User: What surface does this minibinder cover on its target, shikimate kinase from Mobiluncus mulieris?

Target: MMASHLALVSLPGAHLVDLARLLGERSGWPVIEVHEAADLLKADLTQPGIWVLPSNILETPVANRVEEFQVEGGRLIFVSMTWEDSWKAATAGMAPHESGLPWRATYRQLARERMRCLRKLADSEVSGNGTLAEVADRIEAEFGGKPV

Starting binder: MDDKELEEVKEDLEDGAEIVEEAKNEKQELFFIELAKVYLRRFLEKLLKTSGDGKKLIKELYKAVKKKYEKVKNSPAKKKIYEELLEVIEEFLK

Expert: It covers a largely nonpolar patch running from target W87 to R114, including a loop around M94 and a helix bearing W103, T106 and Y107. The binder's second helix supplies most contacts, with its first helix alongside. All structures and binding outcomes here are computed predictions, not measurements.

User: What does the mutation V38E do?

Expert: Binder V38, in the second helix, only grazes target T106 and L110. Predicted binding is essentially unchanged. Glutamate rests against L110, probably through its carbon stem, which would leave the charge facing water. The starting design remains the current lead.

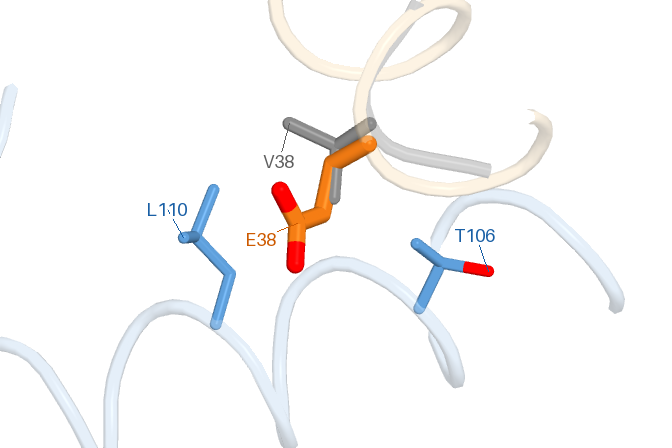
V38E beside target T106 and L110, with the old side chain gray, the new one orange and the target blue. The close-ups each come from a single predicted structure, whose polar contacts are dashed; some don't hold up in repeat predictions, and the text doesn't count them.

User: What about D15P with K24I?

Expert: Binder D15, in the first helix, brushes target H97 and W103, while the loop residue K24 lies against target G93. This variant underperforms badly in silico, and no reliable binding pose emerges. Proline may disrupt the helix because it lacks a backbone NH, but the two mutations' effects cannot be separated.

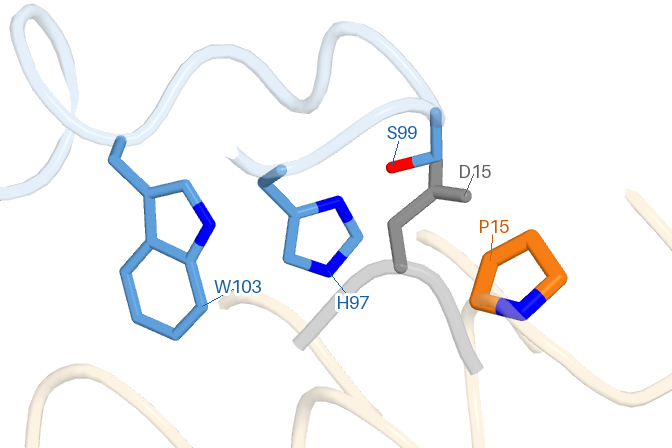
D15P with target H97, S99 and W103.

User: And E22T?

Expert: Binder E22, late in the first helix, lightly touches target M94 and H97. Predicted binding is improved, so this variant becomes the current lead. Threonine packs against target M94 and A95 and hydrogen-bonds to the A95 backbone. Nearby, binder F32 trades target W87 and T91 for W103, and binder L35 gains W87. A short, uncharged side chain plausibly fits this loop more closely.

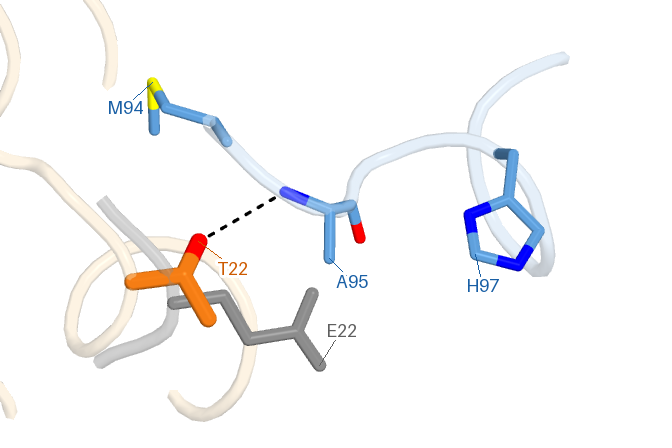
E22T with target M94, A95 and H97.

User: How does Y39F compare with that lead?

Expert: Binder Y39, in the second helix, sits against target P102 and W103. Without its hydroxyl, predicted binding is weaker. Phenylalanine keeps both contacts, so local packing does not explain the drop, although binder T22 loses its hydrogen bond and V38 its contact with target T106.

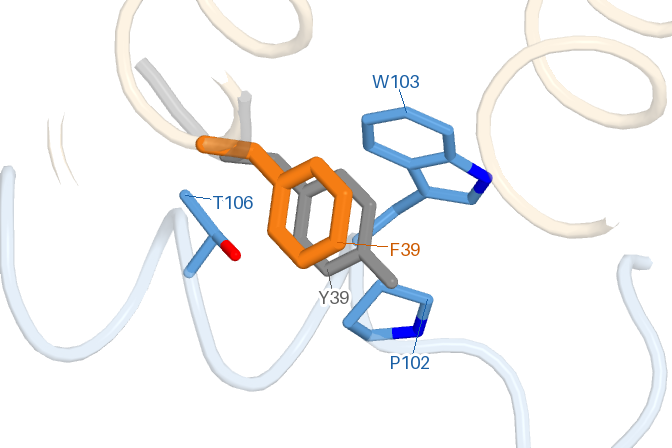
Y39F with target P102, W103 and T106.

User: What happens with A23V?

Expert: Binder A23, in the loop after the first helix, just reaches target M94. The variant performs about as well in silico as the current lead, which stays. Valine packs on M94, but binder T22 loses its hold on target A95, and K24 on G93. The gains and losses may cancel.

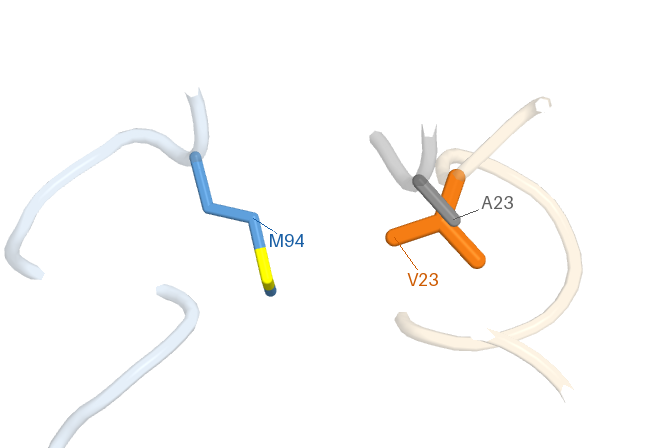
A23V with target M94.

User: And K24G?

Expert: Binder K24 rests on target G93. The predicted effect is neutral, so the mutation is not kept. Glycine makes no lasting contact, suggesting that the lysine is dispensable. The T22 hydrogen bond disappears again without a net cost, so that bond alone may not explain the benefit of E22T.

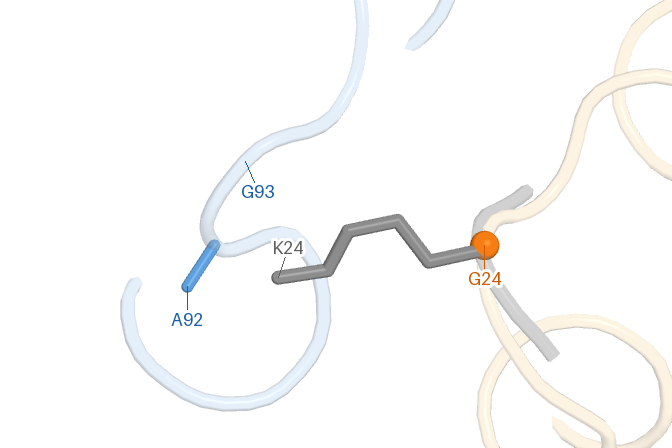
K24G with target A92 and G93.

User: What does D15Y do?

Expert: In the current lead, binder D15 skims target S99. Tyrosine is predicted to destabilize the complex. It hydrogen-bonds to target H97 and packs against H97 and L101, so these added contacts leave the decline unexplained.

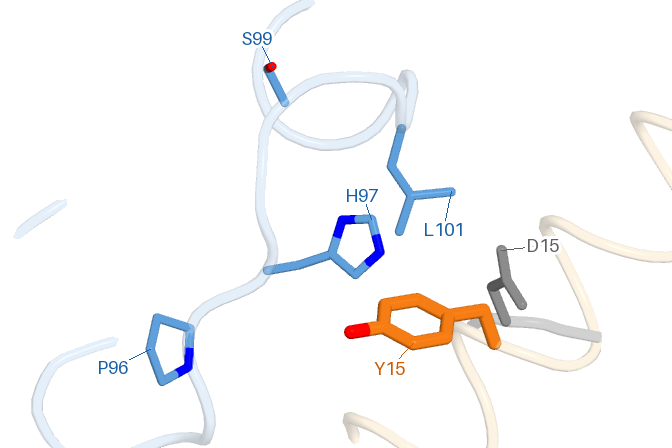
D15Y with target P96, H97, S99 and L101.

User: How about L13Y with F31H?

Expert: Binder L13, in the first helix, has marginal contact with target W103, while F31, in the second, nestles among target P12, A90, T91 and Y107. Predicted binding is sharply reduced, with no dependable placement of the binder. Polar histidine may suit that nonpolar pocket poorly, though the tyrosine could also be responsible.

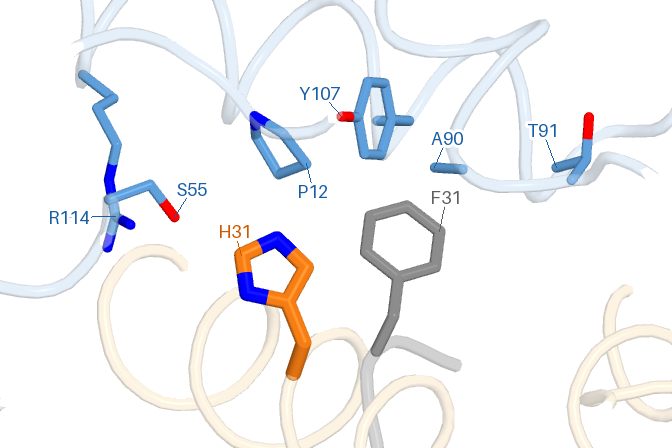
F31H with target P12, S55, A90, T91, Y107 and R114.

User: And G16E with Q28V?

Expert: Binder G16, in the first helix, just meets target W103. Binder Q28, early in the second, hydrogen-bonds to the backbone of target A90 and A92 and leans on M94. The predicted effect is strongly negative, and the pose becomes uncertain. Valine's side chain cannot form those bonds, and glutamate may crowd W103; either could matter.

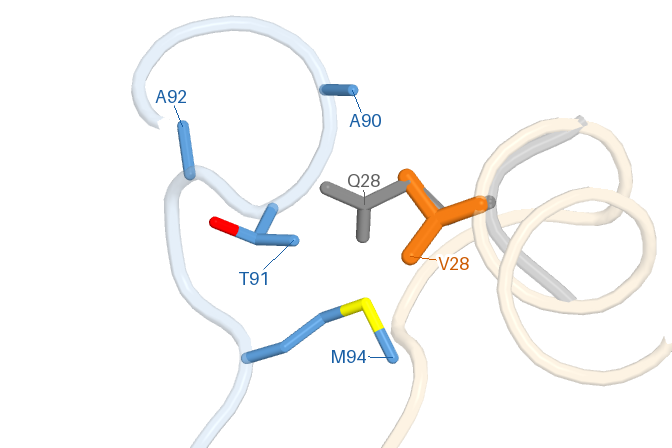
Q28V, laid onto the earlier design's pose, with target A90, T91, A92 and M94.

User: What comes of L35A?

Expert: Binder L35, in the second helix, is surrounded by target W87, W103, T106 and Y107. Predicted binding is far weaker, and no convincing complex forms in the model. Alanine probably leaves a cavity in the hydrophobic center of the interface.

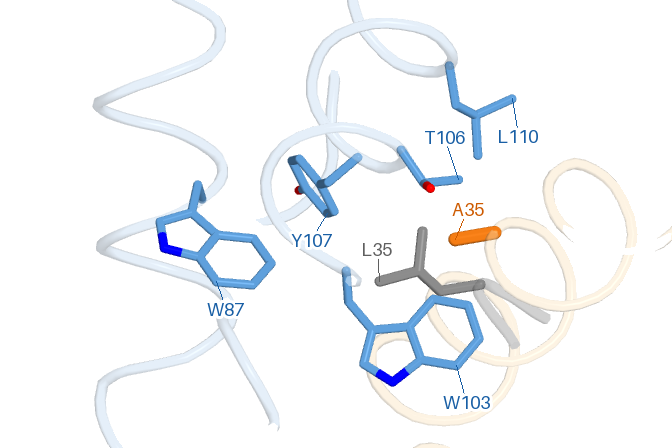
L35A with target W87, W103, T106, Y107 and L110.

User: Does K79A matter?

Expert: Binder K79, in the fourth helix, has no persistent contact with the target. The variant underperforms in silico. Alanine makes no contact either, yet binder T22 loses target A95 and L35 loses W87, while other contacts form. Any influence is presumably indirect, and the cause is unclear.

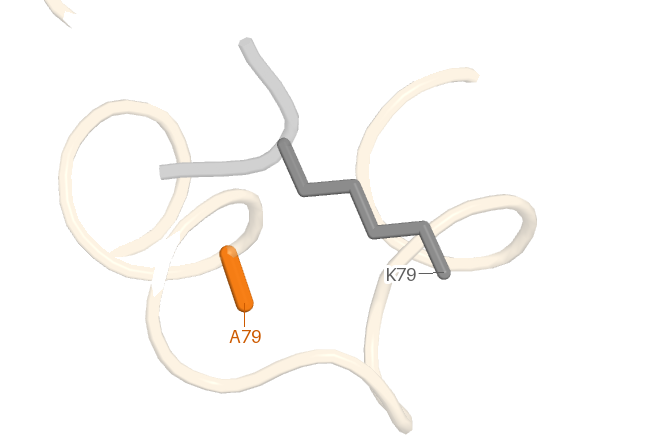
K79A, with no target residue close enough to be drawn.

User: What about G16Q with Q28L?

Expert: Binder G16 borders target W103, and Q28 bonds to the backbone of target A90 and A92 while touching M94. This pair is predicted to destabilize the complex severely, leaving no trustworthy pose. Like G16E with Q28V, it enlarges position 16 and removes the amide at 28, so crowding and lost hydrogen bonds both remain possible causes.

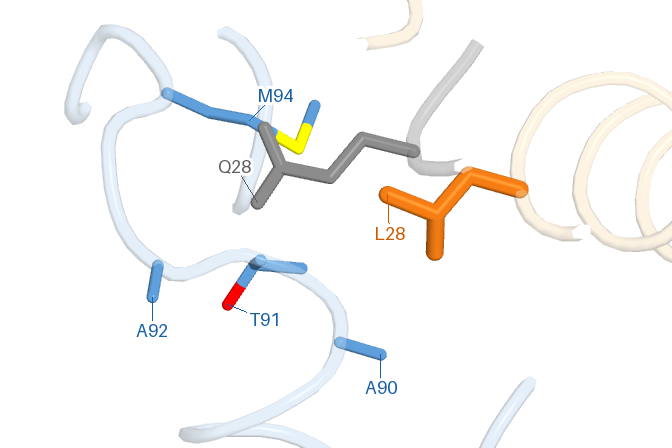
Q28L with target A90, T91, A92 and M94.

User: And R42Q?

Expert: Binder R42, in the second helix, hydrogen-bonds to target Q109. Predicted binding holds about level, and the current lead stays. Glutamine makes a hydrogen bond to the same partner, suggesting that a polar group suffices without a positive charge.

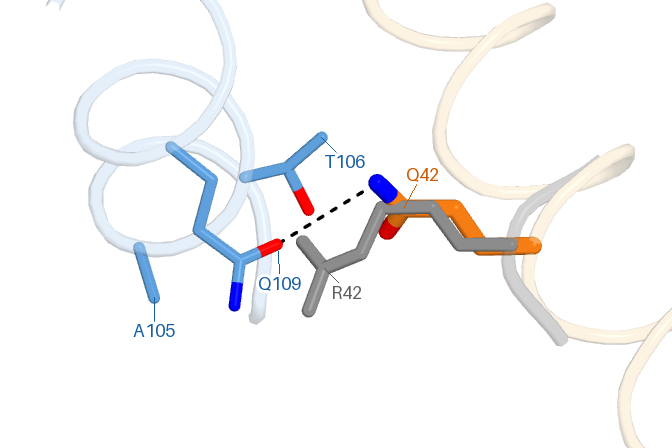
R42Q with target A105, T106 and Q109.

User: How does L35M fare?

Expert: Binder L35 fills the space between target W87, W103, T106 and Y107. With methionine, predicted binding is reduced. It keeps Y107 and reaches L110 but loses the other three. Its flexible, unbranched chain seems to fill the pocket less well than leucine, though better than alanine.

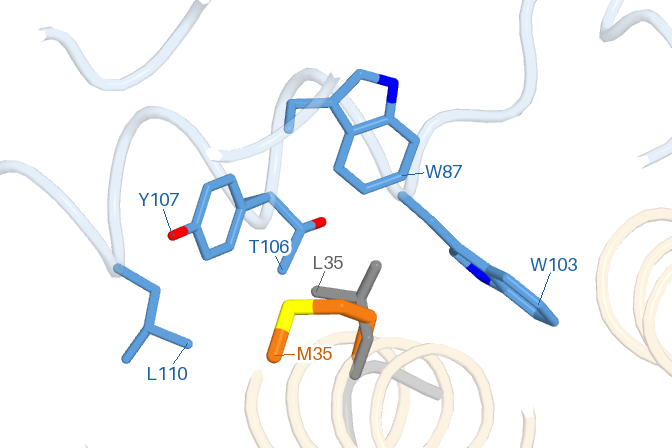
L35M with target W87, W103, T106, Y107 and L110.

User: What about L13K with L35P?

Expert: Binder L13 grazes target W103, and L35 contacts target W87, W103, T106 and Y107. The variant heavily underperforms in silico and has no credible pose. Proline likely distorts the helix and underfills the pocket, consistent with the other mutations at 35, but the lysine may contribute.

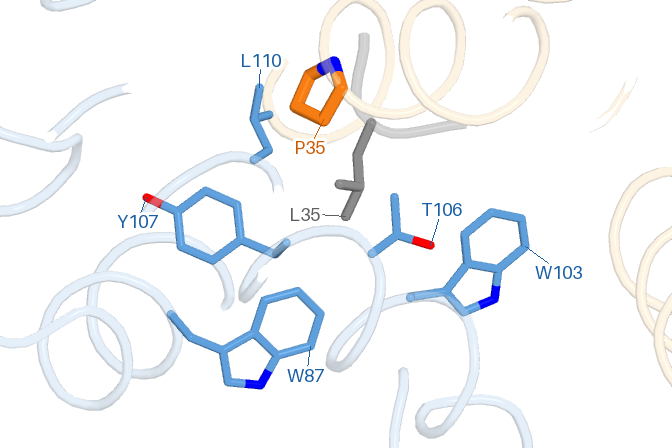
L35P, laid onto the earlier design's pose, with target W87, W103, T106, Y107 and L110.

User: And I19F with R42N?

Expert: In the current lead, binder I19, in the first helix, makes only glancing contact with target M94, A95 and W103, and R42 hydrogen-bonds to target Q109. Predicted binding is stronger, and both mutations are carried forward. Phenylalanine packs against target M94, A95, P96, S99 and W103, while asparagine retains the Q109 bond. Binder A23 now packs on M94, although T22 lets go of A95. The larger ring plausibly fills the space between the target's loop and W103, but neither mutation is tested alone.

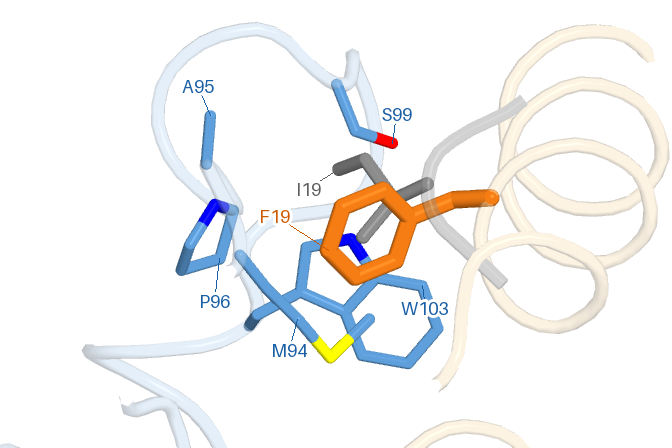
I19F with target M94, A95, P96, S99 and W103.

User: Which design is best overall?

Expert: The one carrying I19F, E22T and R42N. It far outperforms the starting design in silico, and its interface is predicted with confidence.

Final binder: MDDKELEEVKEDLEDGAEFVETAKNEKQELFFIELAKVYLRNFLEKLLKTSGDGKKLIKELYKAVKKKYEKVKNSPAKKKIYEELLEVIEEFLK

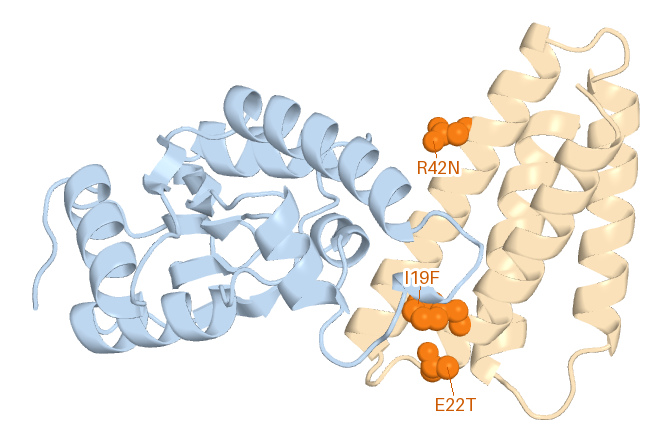
The final complex, with the target pale blue, the binder pale orange and the side chains that differ from the start as orange spheres.

User: So what does this target want from a binder?

Expert: The predictions favor a hydrophobic center, with leucine at binder position 35 against target W103, T106 and Y107. In the best design, binder F19 and F32 cover target M94, P96 and W103, and F31 sits by target P12, W87, A90 and Y107. Tyrosine is preferred to phenylalanine at 39, and threonine to glutamate at 22.

Polar contacts surround that center. Binder Q28 bonds to the backbone of target A90 and A92, and binder E34 forms a salt bridge with target R114, though neither is tested in isolation. Position 42 accepts arginine, glutamine or asparagine as a partner for target Q109, and positions 23, 24 and 38 tolerate the single mutations tried.

The predictions disfavor alanine or methionine at 35, tyrosine at 15 and alanine at the distant position 79. On the evidence of paired mutations only, they also argue against helical prolines, histidine at 31, changes at 13, and enlarging G16 while making position 28 nonpolar.